A lone tryptophan sits among the alanines, prolines and other residues that form one surface of ribonuclease VapC from Gemmatimonadota, the target of this 93-residue minibinder. The structures here are computed, so read every effect on binding as a prediction rather than a measurement.

The target: MIPAGTPILLDTNILIYLARGGAASERLEARFGLRSRPLTPWISVVTVGEMLAFAERNSWGRRRVDAMQQLISELVVVDIRTDAVLHAYAAVDTHMTRAGTRMDQQNDVWIAATASAMGAVLLTTDRDFDPLHPTHLKREWIDPQSLS

The starting binder: MSYEEFLLKYGIYTEEQIEQAKKIKEKIKEMLEKPELSLDEVVELVDEAKKYKLPGAFVFEQVVELLKQGKSKKAKKLLKPYYEYSKNNPIAR

Folding the sequences together gives this model.
């Protein structure tokens, strides 16, 4: 589906599926080969924060938190404190506002900005990124029903 | 509006950064034509990508690590497909 040399940025929901494991994780791996890709997938530092918050809200024990942190350590974490990501944030936010399609979650704007600035394909279960595709970022949408 | 025009319009990257990314792409083409990748040449790509704050630095660092481990085949299997992607994507550098 996505060519082997193409950089992929994972959104938070994709990472949650991978961290929980089971059938959804196996279906993602079967479809995209995330662990076998020659280029390690990327995540935004914002996604790391969201994963930690998700673990707290769901009262994850030490073993699950450690497994999650191991998964994150196998990925490339992209910082938001670069000029490119900061400028991309302003561009994405401005475009969405002018298009009347504001994202409800500001973290989604940061994730989109990261994918845009880094030239990565955003892998996501969320339709909110559709108005940015393909000019501001490329995205591969996954029907969440296909994972359950 | 093209993606390159978008990057310039919003100052995400400068014209100089985009031009340097294109030059790096040409260097990768020349390197891939050789029988083996040179560690010194890929380290130079890392330095250039970092100097111009280009996202390719993340890719080239991974290639350097593979070469340091003696995994020359895996290094090429990473760099060649990335080069093919980058030919058609102006900021994948």
């Amino acid at each position: 589906m996505i060519p082997a040399g193409t950089p992929i940025l994972l959104d938070t929901n994709i990472l949650i599926y991978l961290a929980r494991g089971g059938a959804a994780s196996e279906r993602l791996e079967a479809r995209f080969g995330l662990r076998s890709r020659p280029l390690t997938p990327w995540i935004s530092v914002v996604t790391v924060g969201e994963m930690l918050a998700f673990a707290e809200r769901n009262s994850w024990g030490r073993r699950r938190v450690d497994a999650m942190q191991q998964l994150i350590s196998e990925l490339v974490v992209v910082d938001i404190r670069t000029d490119a990501v900061l400028h991309a944030y302003a561009a994405v936010d401005t475009h969405m506002t002018r298009a009347g399609t504001r994202m409800d979650q500001q973290n989604d704007v940061w994730i989109a900005a990261t994918a845009s600035a880094m030239g990565a394909v955003l892998l996501t279960t969320d339709r909110d990124f559709d108005p940015l595709h393909p000019t501001h970022l490329k995205r591969e949408w996954i029907d969440p029903q296909s994972l359950s | 509006m093209s993606y390159e025009e978008f990057l310039l319009k919003y100052g995400i990257y400068t014209e100089e950064q985009i031009e340097q990314a294109k030059k790096i792409k040409e260097k990768i083409k020349e390197m891939l034509e050789k029988p083996e990748l040179s560690l010194d040449e890929v380290v130079e790509l890392v330095d250039e990508a970092k100097k111009y704050k280009l996202p390719g630095a993340f890719v080239f660092e991974q290639v350097v690590e593979l070469l340091k481990q003696g995994k020359s085949k895996k290094a090429k299997k990473l760099l060649k497909p990335y080069y093919e992607y980058s030919k058609n994507n102006p900021i994948a550098r």

Each mutant is made from the best design so far, called the parent, and replaces it only by doing better.

A quick check on Y13M with I91T: predicted gain, loss, or wash? A large loss. In the parent, loop residue Tyr13 rests against target Ala84 and hydrogen-bonds to the backbone of target Ala117, while binder Ile91 only grazes the surface. The mutant cannot be placed reliably. Methionine lacks tyrosine's hydroxyl, which may matter, but either substitution could be responsible.

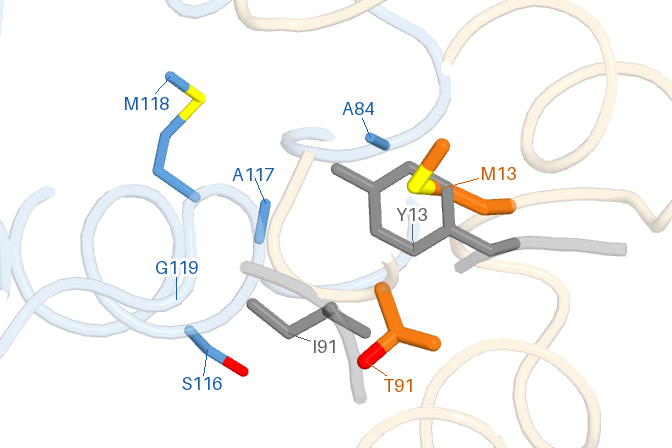
Y13M and I91T near target Ala84 and Ala117, with old side chains gray, new ones orange and target residues blue. Each close-up shows one of several predicted models, with close polar atoms joined by dashes; only those that persist from model to model count as bonds in the text.

Is predicted binding preserved, improved, or reduced following I12E and Q62S? Sharply reduced, with no dependable pose. The binder's loop residue Ile12 nestles among target Ala84, His87, Ala88 and Ala117, a largely nonpolar patch where a charge is probably costly. Serine may also be too short for binder Gln62's hydrogen bonds to target Thr40.

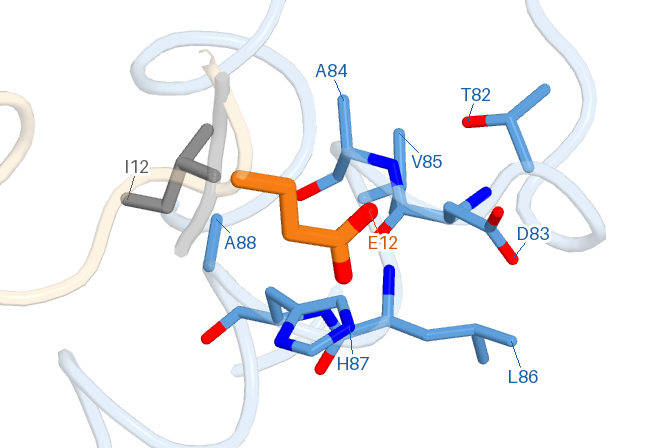
I12E, overlaid on the parent's pose, near target Ala84, His87 and Ala88.

If a mutant with Y3E, Y10K, Q62E and Y85L were built, would it beat the parent? Probably not; it is predicted to fall far short. The three tyrosines make hydrogen bonds with target Ser116, His87 and Gly119, respectively. Losing their rings while adding charges could explain why no convincing complex emerges.

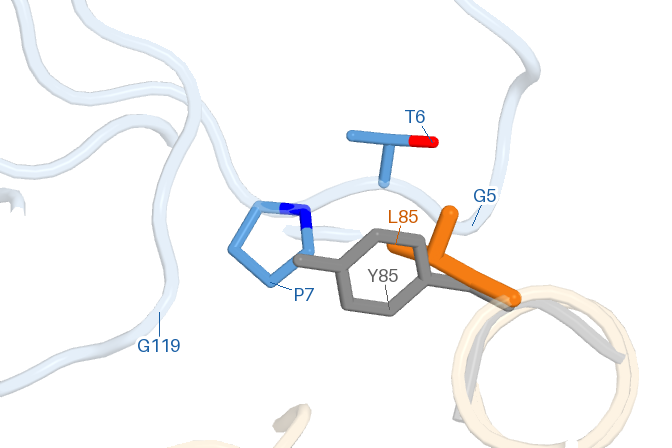
Y85L, overlaid on the parent's pose, near target Pro7 and Gly119.

Do F6S, P81T, Y85I and I91T add up to a gain, a loss, or a wash? A heavy predicted loss, with the placement uncertain. Binder Phe6, in helix 1, covers target Ala91 and His136, while binder Pro81 and Tyr85, in helix 5, lie along the target's Ala4–Pro7 loop. Smaller side chains may leave gaps where the rings were.

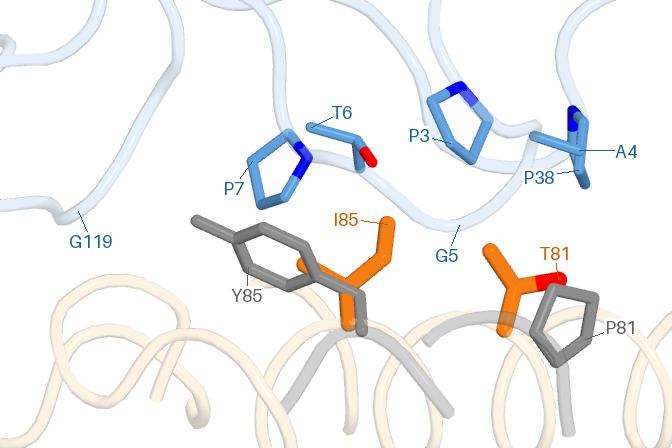
Y85I and P81T, overlaid on the parent's pose, near target Ala4 and Pro7.

What becomes of modeled binding after F6Q and Y82E? It drops steeply, and no clear pose remains. Binder Phe6 and Tyr82 offer nonpolar faces to target Ala91 and Pro7, respectively, and polar replacements probably suit those partners poorly.

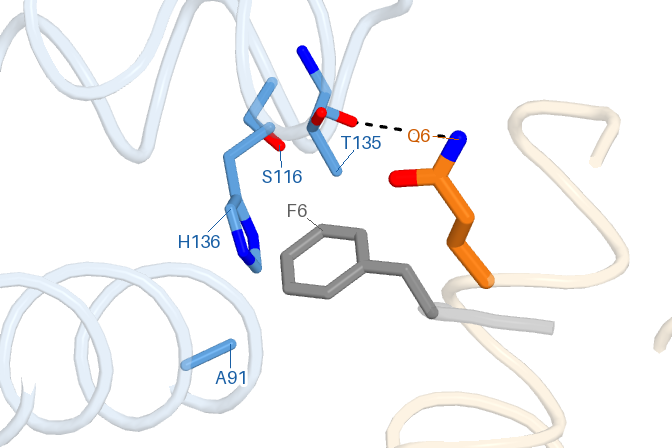
F6Q near target Ala91 and His136.

Would Y10F with F58D outdo the parent? The prediction is no, by a wide margin. Binder Phe58, in helix 4, presses against the target's tryptophan, Trp42, and its neighbors Val76 and Met118. Burying aspartate there seems a likelier reason for the unresolved pose than removing binder Tyr10's hydroxyl.

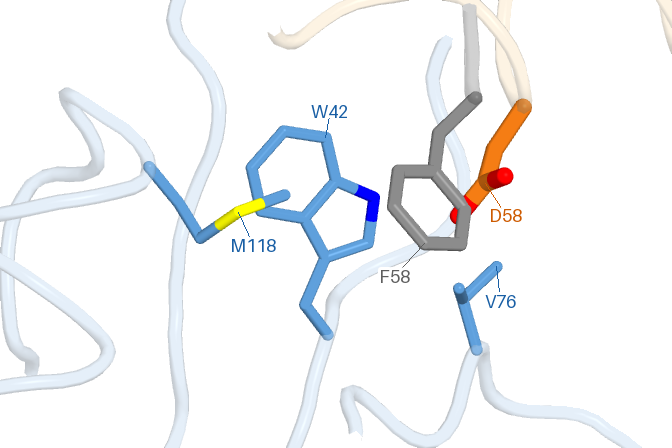
F58D, overlaid on the parent's pose, near target Trp42, Val76 and Met118.

Take Y3R, E65K, K80E and P81D: gain, loss, or wash? A predicted gain, and all four carry forward. Binder Arg3 keeps the hydrogen bond to target Ser116's backbone, a role that seems to suit a long donor. Binder Asp81 meets target Gly5 where proline met Ala4, and binder positions 65 and 80 make no lasting contact. The contacts do not explain the gain: binder Tyr10 and Gln62 even lose their backbone hydrogen bonds with target His87 and Thr40.

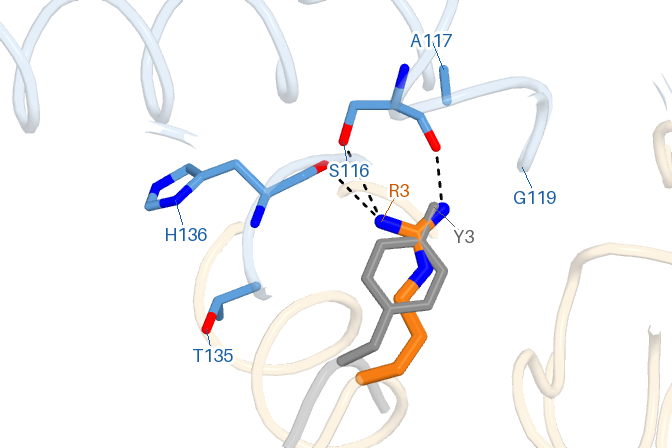
Y3R near target Ser116 and His136.

Is predicted binding preserved, improved, or reduced by R3E, Y10F, F58D and A92F? Greatly reduced, with no trustworthy placement. Aspartate again replaces the ring facing target Trp42, and glutamate cannot donate a hydrogen bond as arginine can. Both may contribute.

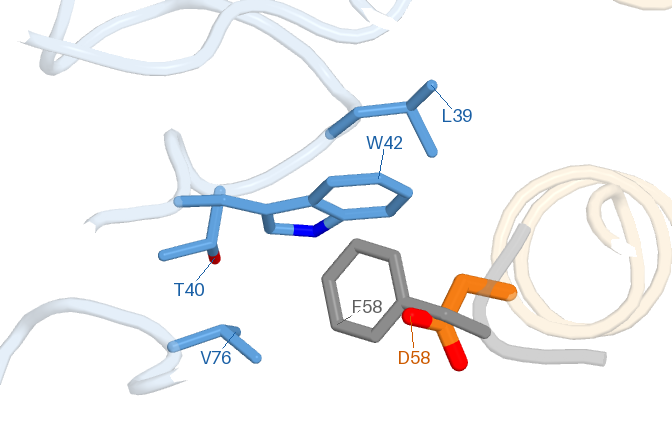
F58D near target Leu39, Trp42 and Val76.

Would a mutant carrying Q62L and D81V beat the parent? Probably not; it is computed to be far worse. Binder Gln62 now hydrogen-bonds to target Pro38's backbone, which leucine's side chain cannot do. Valine also puts a helix-unfriendly branch beside target Gly5. Without a credible pose, neither explanation is firm.

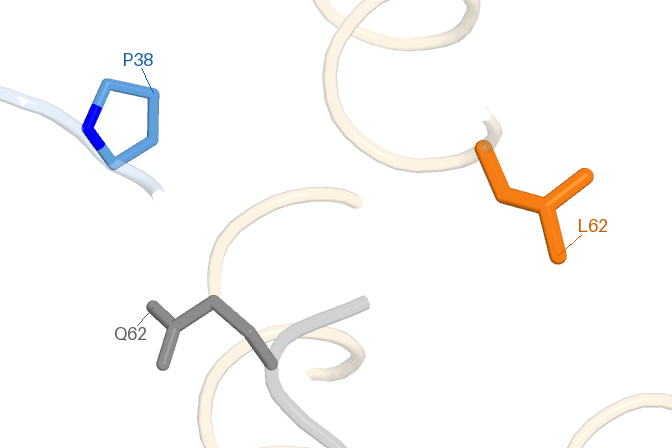
Q62L, overlaid on the parent's pose, near target Pro38.

How about Y10F, I12V, F58M and Y82W: gain, loss, or wash? A large predicted loss, though all four still touch the target. Binder Phe10 and Trp82 keep their partners, Val12 loses target Ala117, and binder Met58 trades target Leu39 and Thr40 for Met118. A looser fit is plausible, but these modest shifts hardly explain the size of the drop.

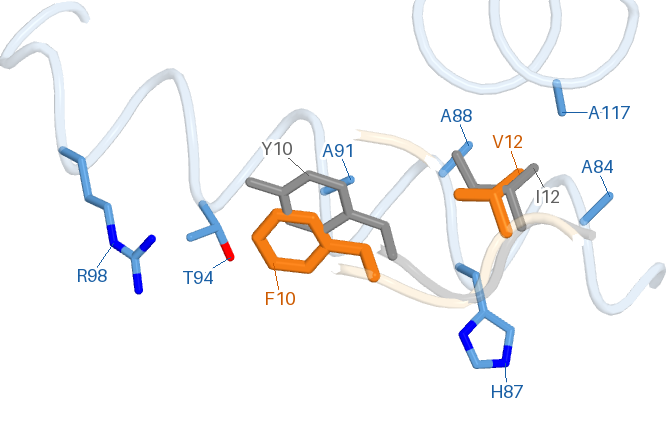
I12V and Y10F near target His87, Ala91 and Ala117.

Does modeled binding hold, rise, or fall with F6L and R93G? It rises, and this mutant becomes the parent. Binder Leu6 keeps target His136 but gives up Ala91, while binder position 93 stays out of steady contact. Binder Tyr10 regains its backbone hydrogen bond with target His87, perhaps because the smaller leucine lets helix 1 settle.

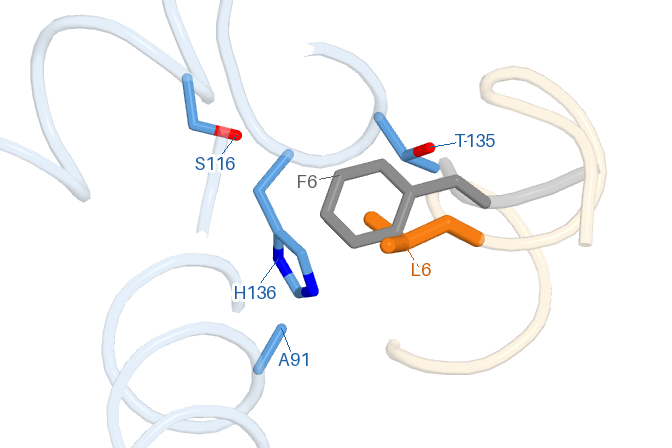
F6L near target Ala91 and His136.

Would L6R, V59R, Y85F and I91V together surpass the parent? They are predicted to fall far short, without a settled pose. Arginines replace nonpolar contacts with target His136 and Leu39, and phenylalanine lacks the hydroxyl that presumably links binder Tyr85 to target Gly119's backbone. Any of these could hurt.

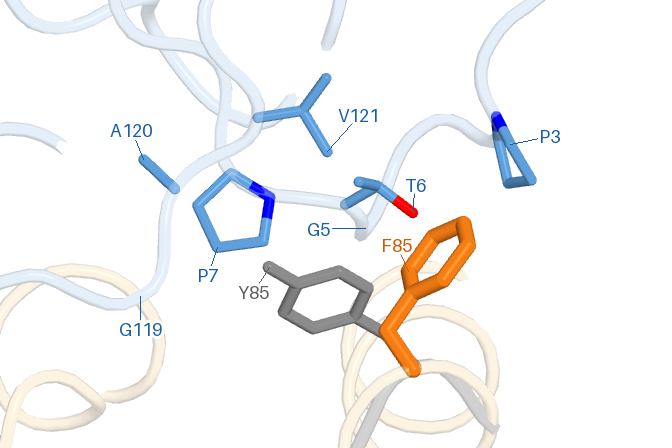
Y85F, overlaid on the parent's pose, near target Pro7 and Gly119.

Is L6E with Y85R a gain, a loss, or a wash? A large predicted loss. The binder sits differently: its Glu6 meets target Trp42, and its Arg85 forms a salt bridge with target Glu74 close to the like-charged target Arg35. The new ion pair apparently cannot make up for the original contacts.

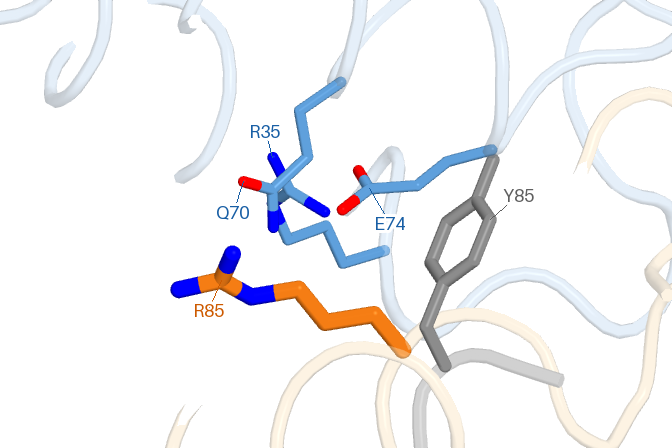
Y85R near target Arg35 and Glu74, with the parent overlaid on the new pose.

Is predicted binding preserved, improved, or reduced after F58V and V59W? Much reduced. The pose changes, with binder Trp59 taking up target Trp42 and binder Val58 lying against target Ala117 and Met118. An aromatic ring one step along a helix points in another direction, so it is probably no substitute.

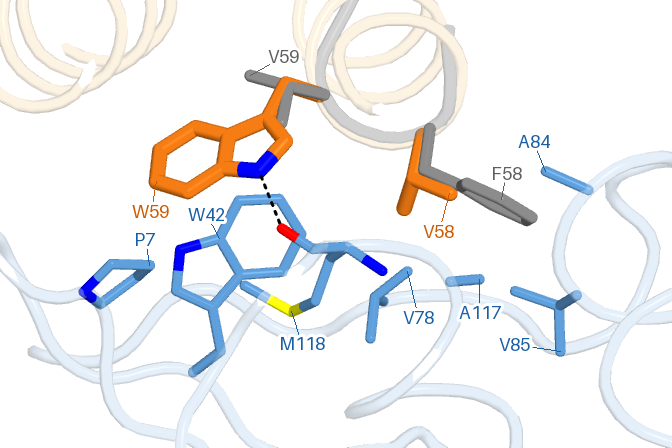
F58V and V59W near target Trp42 and Met118, with the parent overlaid on the new pose.

Would I12N, P55F, Q62Y and I91Y beat the parent? Probably not; modeled binding is far weaker and the pose uncertain. Asparagine brings polarity to the target's alanine patch, while three bulky rings may crowd the interface, including where binder Pro55 meets target Met118.

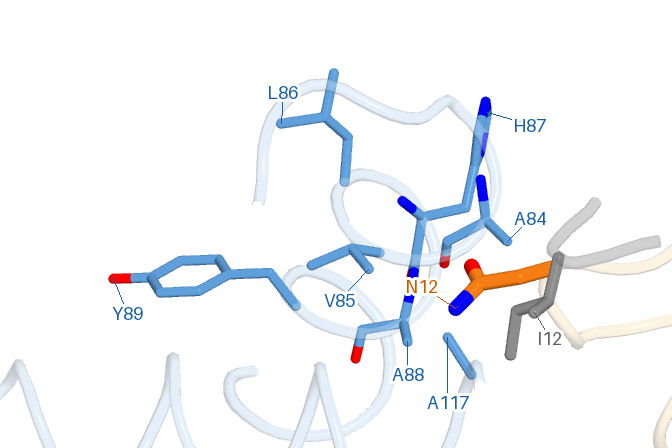
I12N, overlaid on the parent's pose, near target Ala84, His87 and Ala88.

A quick check on Y10K with L78F: gain, loss, or wash? A large predicted loss. In the parent, Tyr10 covers target Ala91 and hydrogen-bonds through its backbone to target His87, while binder Leu78, in helix 5, rests on target Leu39. The mutant adopts another pose, in which its Lys10 finds no lasting partner and its Phe78 lies against target Leu75 and Val76. Lysine may be a poor replacement for a flat ring over alanine, and phenylalanine may be too bulky for leucine's place, but their effects cannot be separated.

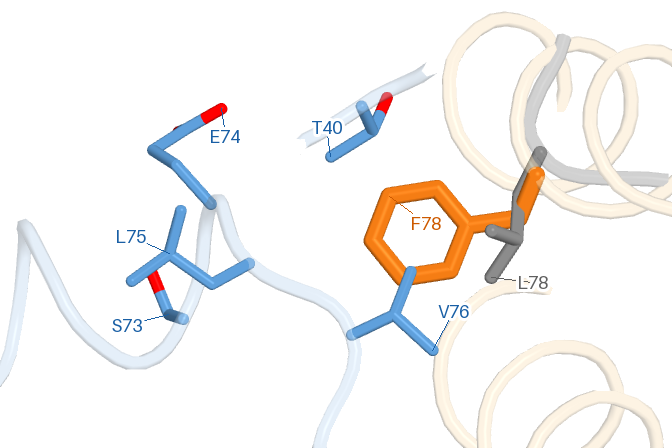
L78F near target Leu75 and Val76, with the parent overlaid on the new pose.

Is predicted binding preserved, improved, or reduced following L66F and N89S? Improved, and both are kept. Binder Leu66, in helix 4, only brushes target Pro38, whereas phenylalanine lies against it, as aromatic rings often do with proline. This may outweigh binder Gln62's lost hydrogen bond to that residue. Binder position 89 makes no steady contact before or after, though its substitution could also contribute.

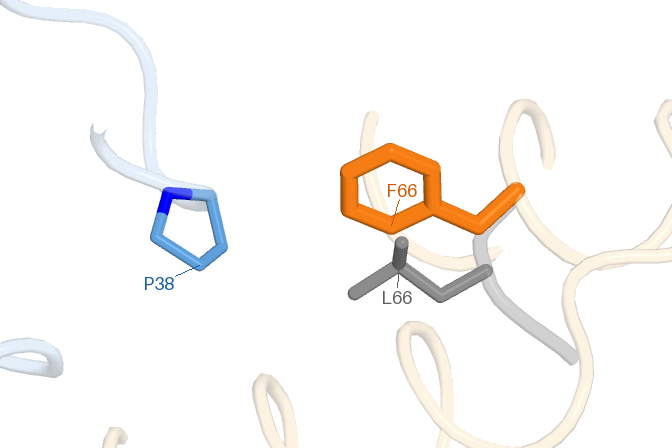
L66F near target Pro38.

That mutant is the best overall, with a confidently modeled interface and predicted binding far better than the start. It carries Y3R, F6L, E65K, L66F, K80E, P81D, N89S and R93G.

The final binder: MSREELLLKYGIYTEEQIEQAKKIKEKIKEMLEKPELSLDEVVELVDEAKKYKLPGAFVFEQVVKFLKQGKSKKAKKLLEDYYEYSKNSPIAG

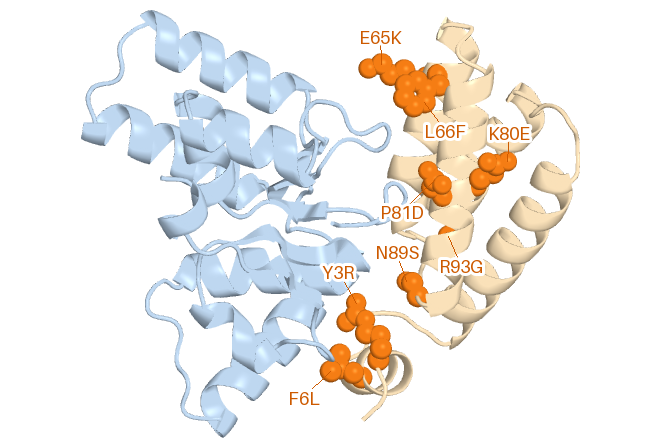
The final complex, with the target pale blue, the binder pale orange and side chains that differ from the start as orange spheres.

So what does this target want? The predictions favor well-fitted nonpolar contacts: binder Phe58 against target Trp42, Val76 and Met118, compact Pro55 and Val59 beside it on the binder, and binder Ile12 in the alanine patch. They also favor leucine at binder position 6 and rings at 10 and 66, facing target His136, Ala91 and Pro38, respectively. Around these, the preferred side chains make hydrogen bonds: binder Arg3, Tyr13 and Tyr85 to the target's backbone, and binder Gln62 to target Thr40.

The predictions disfavor charges on the nonpolar patches, shrinking or moving the ring at binder position 58, and stripping away the hydrogen-bonding groups. Because every mutant combines substitutions, the case for any single position remains an inference.